Client: The target is a type II toxin-antitoxin system HicB family antitoxin from Alphaproteobacteria.

Target sequence: MNSTYHINLFWSDEEQAWVADIPDLEPCTTFGSTRAEALSKAEELIDLWLESARANGDPIPEPRYRPAIYAFRAA

Starting minibinder: SRYLRRVETYAHQAELFAKSGHPELFKHLFKFFREAFEEAIEKEPSEIREEAREIREALKRLARETFPDAEELLQ

A model of the two together, with the target as the first chain:
């Protein structure tokens, strides 16, 4: 099943690093020296989260963040 | 210190996954933690390096108290 979780990817001057943050998965924040590095780490965590949830029978968080952003922008 | 903040961010995520019983997520976060830790040891002054070591030892202790196969998770 393909994941549709929103990923915030941004440069943090305070961290001097690219930050990837996934609001629907708490906690899920990674850092990289490039956009690609931060994003790759975040995608690894998403895959592991879903794999772990399936193996343990845990509920999978609903991706709510992206629909809320688009609803706001449509207003 | 930015290097210490990254160490703290990964450590917090690893701690939450350990406490919630997710060993594979813990293992993956500990790998990211170790990358940030080594950078902090290399680039920070001695008092910051000591803080990073205290965080590492606290994480290791938590893993050993939580998981029967902790040494595999800590590599």
């Amino acid at each position: 099943m393909n994941s549709t979780y929103h990923i915030n990817l941004f440069w943090s001057d305070e961290e001097q690093a690219w930050v990837a943050d996934i609001p629907d998965l708490e906690p899920c924040t990674t850092f990289g020296s490039t956009r690609a590095e931060a994003l790759s780490k975040a995608e690894e965590l998403i895959d592991l989260w879903l794999e772990s949830a399936r193996a343990n029978g845990d509920p999978i968080p609903e991706p709510r963040y992206r629909p809320a952003i688009y609803a706001f922008r449509a207003a | 210190s930015r290097y210490l903040r990254r160490v703290e961010t990964y450590a917090h995520q690893a701690e939450l996954f350990a406490k919630s019983g997710h060993p594979e997520l813990f293992k993956h976060l500990f790998k990211f933690f170790r990358e940030a830790f080594e950078e902090a040891i290399e680039k920070e002054p001695s008092e910051i390096r000591e803080e990073a070591r205290e965080i590492r030892e606290a994480l290791k202790r938590l893993a050993r108290e939580t998981f029967p196969d902790a040494e595999e998770l800590l590599q």

Consultant: All structures and outcomes here are computed predictions, so real binding may differ.

Client: Is the binder variant with R2H and Q13F worth pursuing?

Consultant: No, it is predicted to bind far worse than the start. In the binder's first helix, R2 rests against target E15 and Q16, while Q13 hydrogen-bonds to the backbone of target C28 and T29. Phenylalanine cannot make those bonds, but the candidate has no reliable placement, and either substitution could be responsible.

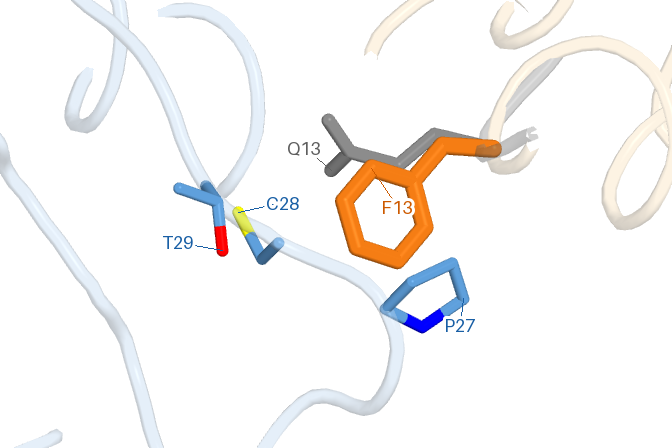
Q13F overlaid on the earlier pose near target P27, C28 and T29, with the old side chain gray, the new orange and target residues blue. Only one of the repeated predictions is pictured each time, with dashes for its possible hydrogen bonds; some don't hold up in repeat predictions, and the text doesn't count them.

Client: With R6E and Y10R, is binding tightened or loosened?

Consultant: Greatly loosened, by the look of the prediction. Binder R6 and Y10 normally touch target F31 and hydrogen-bond to the target backbone, R6 at E15 and Q16, Y10 at F31. A glutamate might repel target E15, though the new arrangement is too uncertain to tell.

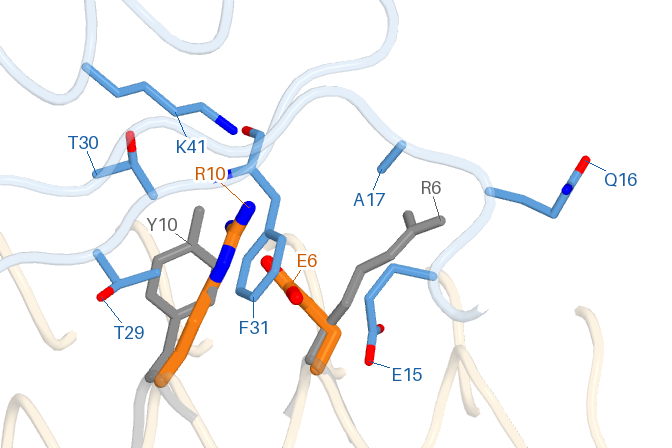
R6E and Y10R overlaid on the earlier pose near target E15, Q16 and F31.

Client: Would you expect R6L and Y10L to help the binder engage?

Consultant: No, I expect them to hinder it severely. Leucines offer hydrophobic surface, but their side chains cannot replace those bonds to the target backbone. No dependable pose emerges, and the two effects cannot be separated.

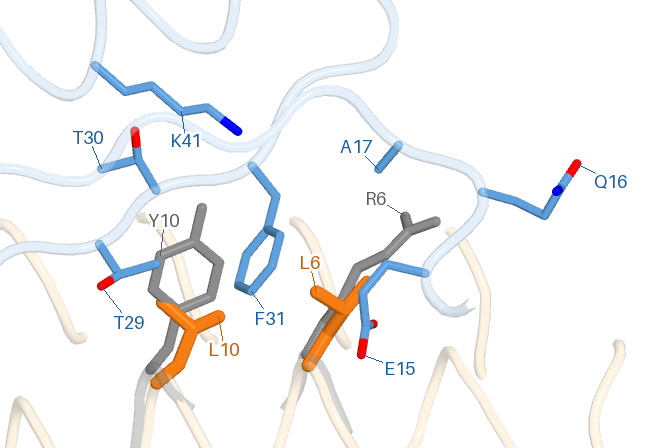
R6L and Y10L overlaid on the earlier pose near target E15, Q16 and F31.

Client: Is L25I worth pursuing?

Consultant: Not for binding, which is predicted to be about unchanged. Either side chain, on the binder's second helix, lies against target L48 and W49, suggesting that this hydrophobic patch accepts both shapes. The start remains the current lead.

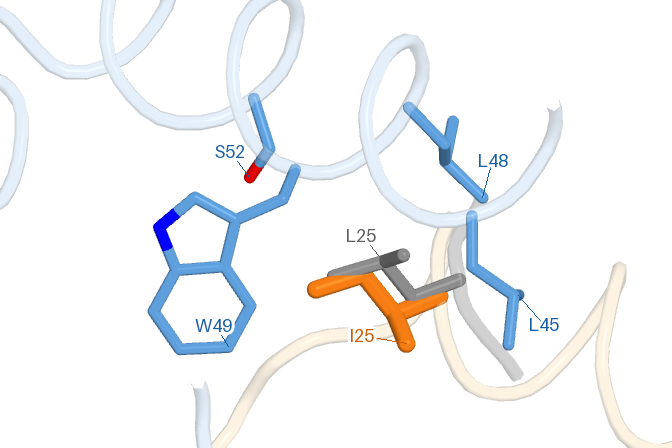
L25I beside target L48 and W49.

Client: Does Q13T tighten or loosen binding?

Consultant: It loosens it in the prediction, leaving the pose uncertain. Threonine is polar but shorter than glutamine, so it probably cannot reach the backbone of target C28 and T29. This lone substitution shows that binder Q13 matters in itself.

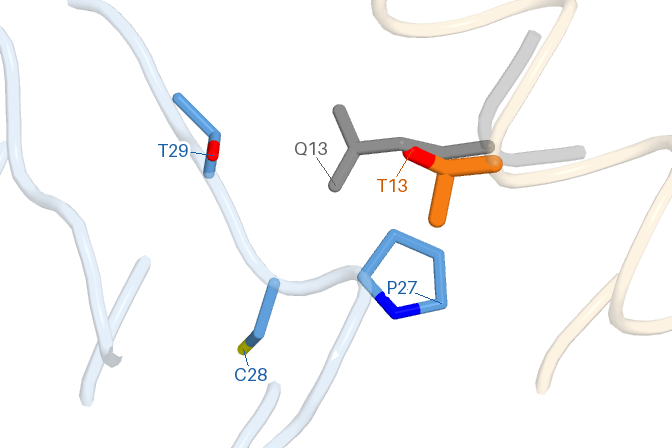
Q13T beside target P27, C28 and T29.

Client: Should Y10W with L29F help engagement?

Consultant: No, they are expected to hinder it greatly. In the current lead, Y10 sits against target T30 and F31, and L29 against target L45. Larger side chains may crowd these sites, but there is no trustworthy pose to confirm it.

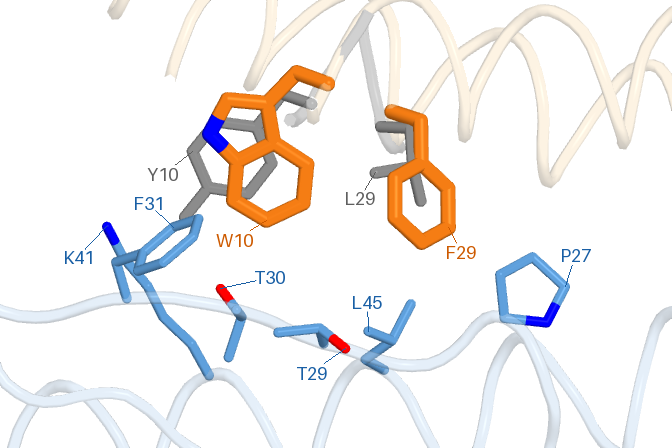
Y10W and L29F beside target T30, F31 and L45.

Client: Is the F17I candidate worth pursuing?

Consultant: Not for binding; it is modelled as much the same. Isoleucine keeps the contact with target P27 but loses W49. New hydrogen bonds from the binder's loop, G21 to target N56 and H22 to target S52, may compensate. F17 stays.

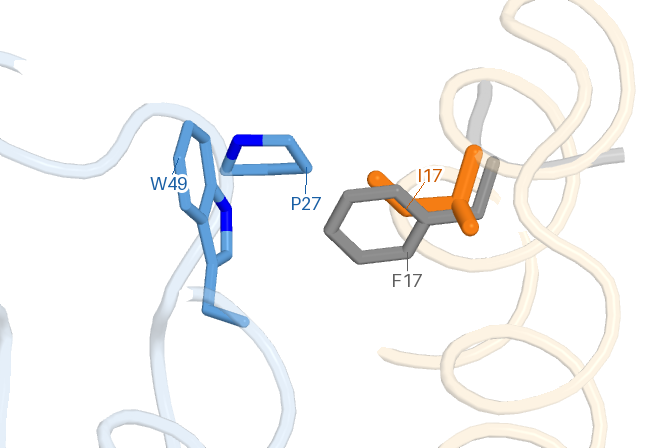
F17I beside target P27 and W49.

Client: With Q13F and H28K, is binding tighter or looser?

Consultant: Looser, as computed, with no settled pose. Binder Q13 again gives up its hydrogen-bonding amide, while H28, which bonds to target E44 and touches L45 and L48, becomes a flexible cation. Lysine could pair with that glutamate, but any benefit seems insufficient.

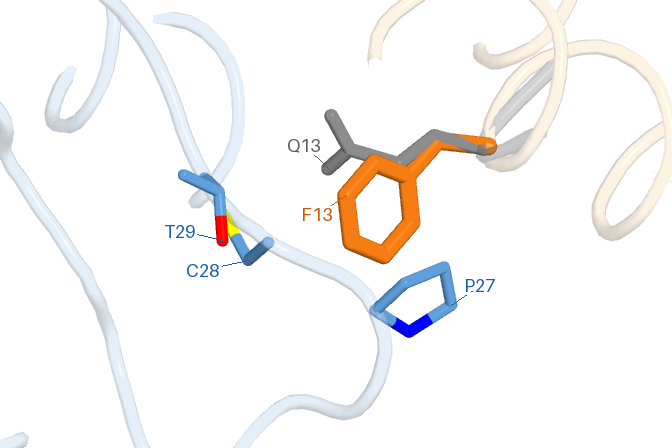
Q13F overlaid on the earlier pose near target P27, C28 and T29.

Client: Would you expect L16V to help?

Consultant: Yes, it is predicted to help, and this becomes the current lead. The smaller valine touches target P27 as leucine does, while binder R5 loses its salt bridge to target E15. These contacts don't explain the gain.

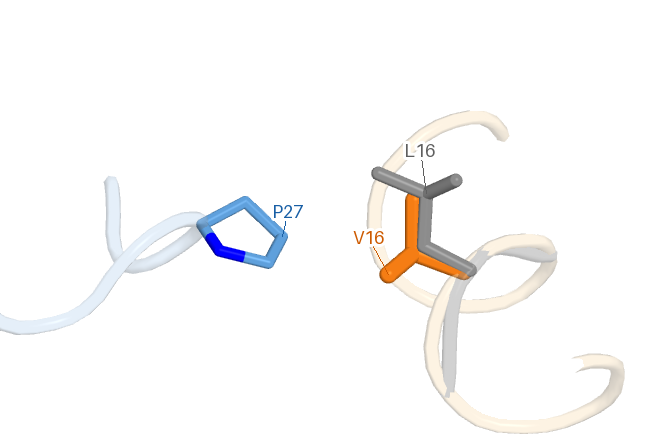
L16V beside target P27.

Client: Is H22K worth adding?

Consultant: Yes, predicted binding is far better, so it joins L16V in the current lead. In the binder's loop, histidine's hydrogen bond to target D58 becomes a salt bridge. Lysine's reach and positive charge probably suit that aspartate better than a mostly neutral ring does.

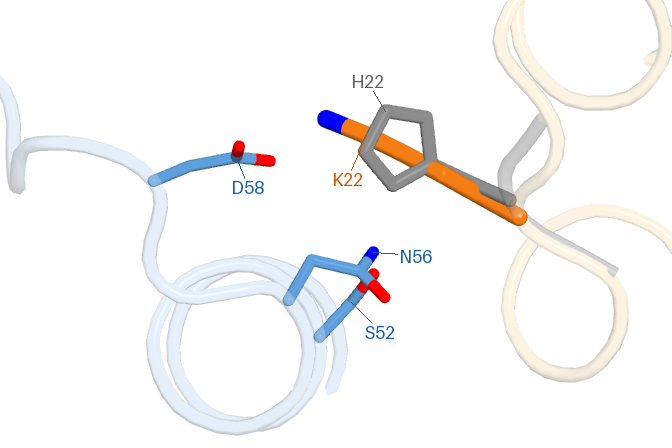
H22K beside target S52, N56 and D58.

Client: Do R6F and F32H tighten or loosen binding?

Consultant: They loosen it sharply in the model, and the binder cannot be placed reliably. Phenylalanine cannot supply binder R6's hydrogen bonds, and histidine is more polar than binder F32, which leans on target T30 and K41. Either could be costly.

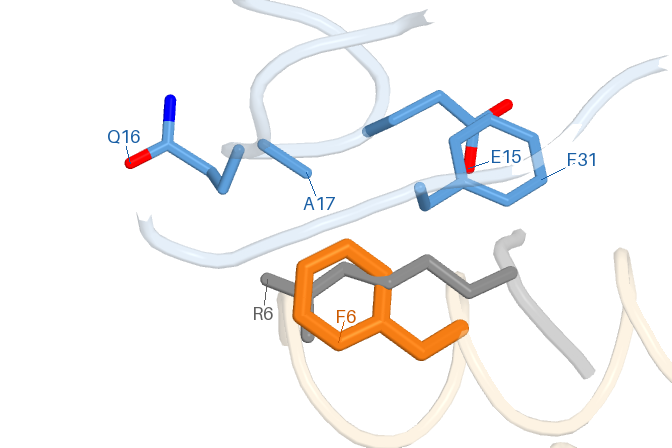
R6F beside target E15, Q16, A17 and F31.

Client: Would you expect R2G and R34K to aid engagement?

Consultant: Yes, I expect them to help, and both enter the current lead. Binder R2 touches target Q16, whereas glycine only grazes that area. Binder position 34 makes no lasting target contact before or after, so the contacts leave this improvement unexplained.

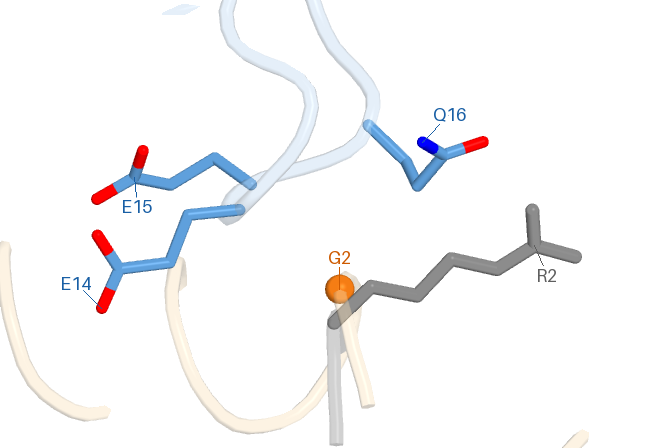
R2G beside target E14, E15 and Q16.

Client: Is K31T with F32W worth pursuing?

Consultant: Not for binding; the prediction hardly moves, and neither is kept. Tryptophan retains the contacts with target T30 and K41 and adds L45, while threonine gives up binder K31's glancing contact with target E44. There appears to be room for a larger aromatic.

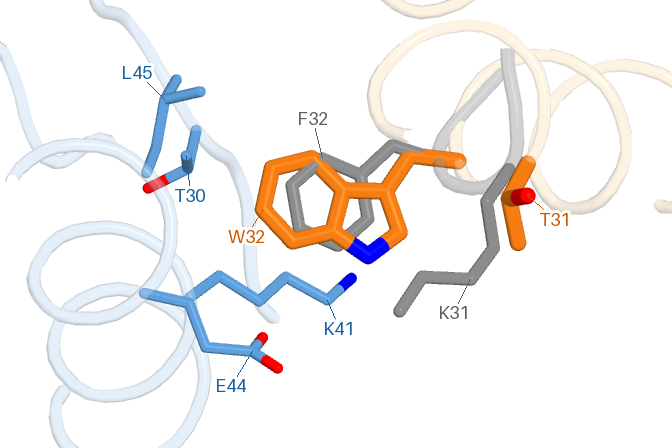
F32W and K31T beside target T30, K41, E44 and L45.

Client: With F17Y, is binding tightened or loosened?

Consultant: Seemingly neither, going by the prediction, so the current lead stands. The ring still meets target P27 and W49, and tyrosine adds a hydrogen bond to that proline's backbone. The bond may only repay the cost of taking the hydroxyl out of water.

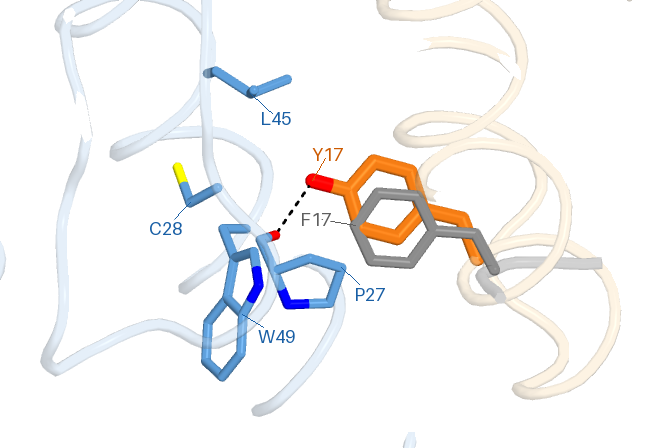
F17Y beside target P27 and W49.

Client: Would R6I and H28L help the binder engage?

Consultant: Yes, they are expected to help, and both join the current lead. Binder I6 loses arginine's bonds to the target backbone but still touches target E15 and F31. Binder L28 trades histidine's hydrogen bond to target E44 for packing across E44, L45 and L48. Salt bridges also form from binder R5 to target E15 and binder K31 to target E44. Neither substitution can take sole credit, but R6 is evidently replaceable, which points toward binder Y10 in the earlier losses involving both.

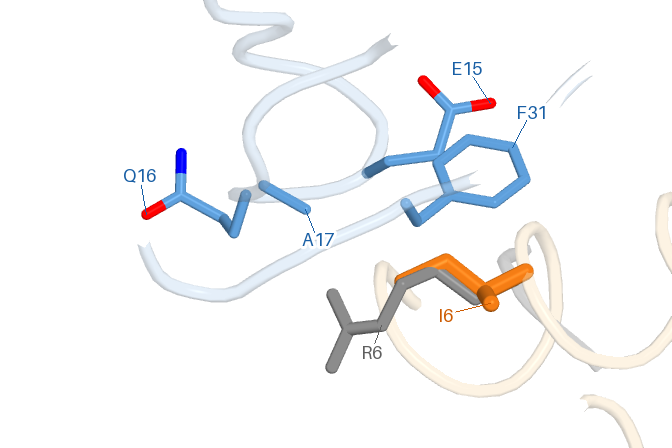
R6I beside target E15, Q16, A17 and F31.

Client: Is the candidate with Q13I and F17K worth pursuing?

Consultant: No, its modelled binding is far worse. Isoleucine still touches target P27 and T29 but loses glutamine's backbone bonds. Lysine scarcely reaches target P27 and W49, nonpolar surfaces that probably suit phenylalanine better.

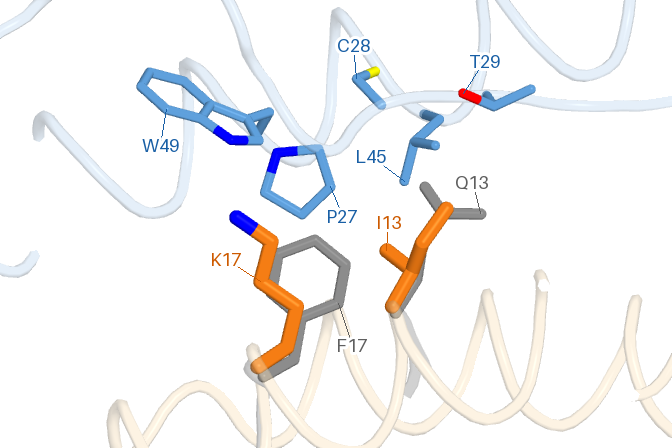
Q13I and F17K beside target P27, C28, T29 and W49.

Client: With L29F and F32R, is the hold tighter or looser?

Consultant: Much looser, as predicted. Binder F29 keeps the contact with target L45, and R32 gains a hydrogen bond to target T30 and a salt bridge to E44. However, binder L28 and K31 lose their contacts with that glutamate, so arginine may be displacing its neighbours. Bulk at binder position 29 could also contribute.

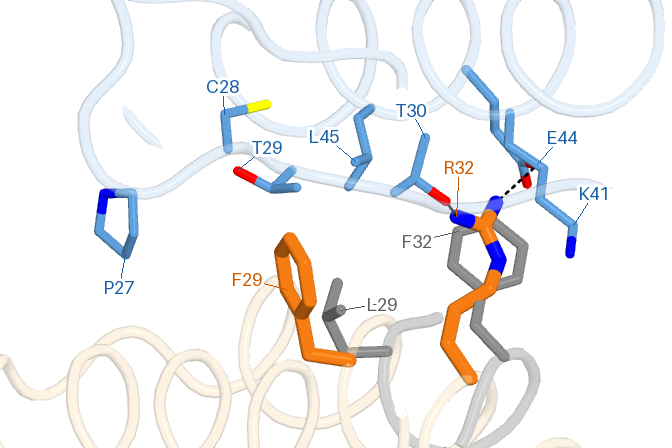
F32R and L29F beside target T30, K41, E44 and L45.

Client: Would you expect K22F and L29E to help?

Consultant: No, I expect them to hinder engagement. Phenylalanine lies against target S52 and N56 but forfeits the salt bridge to D58. Glutamate hardly meets target L45, a hydrophobic partner likely better matched by leucine.

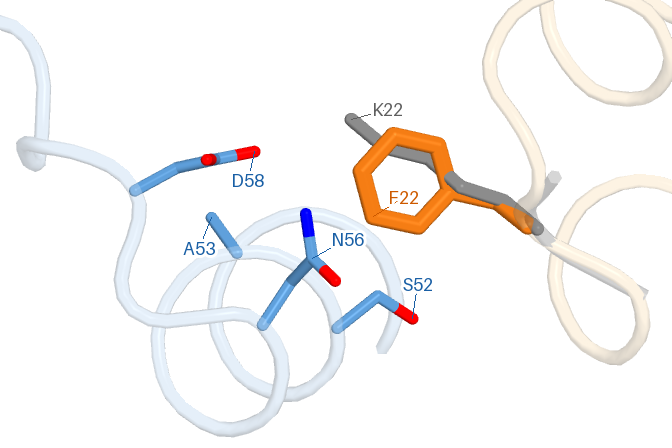
K22F beside target S52, N56 and D58.

Client: Which design comes out best overall?

Consultant: The one carrying R2G, R6I, L16V, H22K, H28L and R34K. It has a confidently modelled interface and is predicted to bind far better than the start.

Final sequence: SGYLRIVETYAHQAEVFAKSGKPELFKLLFKFFKEAFEEAIEKEPSEIREEAREIREALKRLARETFPDAEELLQ

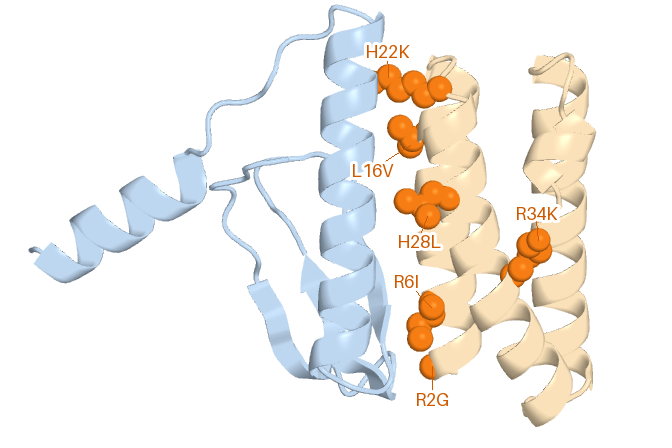
The final complex, with the target pale blue, the binder pale orange and side chains that differ from the start as orange spheres.

Client: What does this target want from a binder?

Consultant: The predictions favor a first helix whose side chains hydrogen-bond to the target backbone: binder Q13 to target C28 and T29, and probably binder Y10 to target F31, though that tyrosine is never changed alone. They also favor valine at binder position 16 and, strongly, lysine at 22 facing target D58.

Hydrophobic binder residues at 25, 28 and 29 cover target L45, L48 and W49, while F32 meets target T30 and K41. Around them, binder R5, K31 and E35 form salt bridges with target E14 and E15, E44, and K41 respectively. Binder position 17 accepts phenylalanine, tyrosine or isoleucine, and 6 accepts isoleucine, at least alongside L28.

The predictions argue against replacing binder Q13. With less certainty, because the substitutions come in pairs, they also disfavor replacing binder Y10, putting a charge at 17 or 29, enlarging 29, or making 32 polar.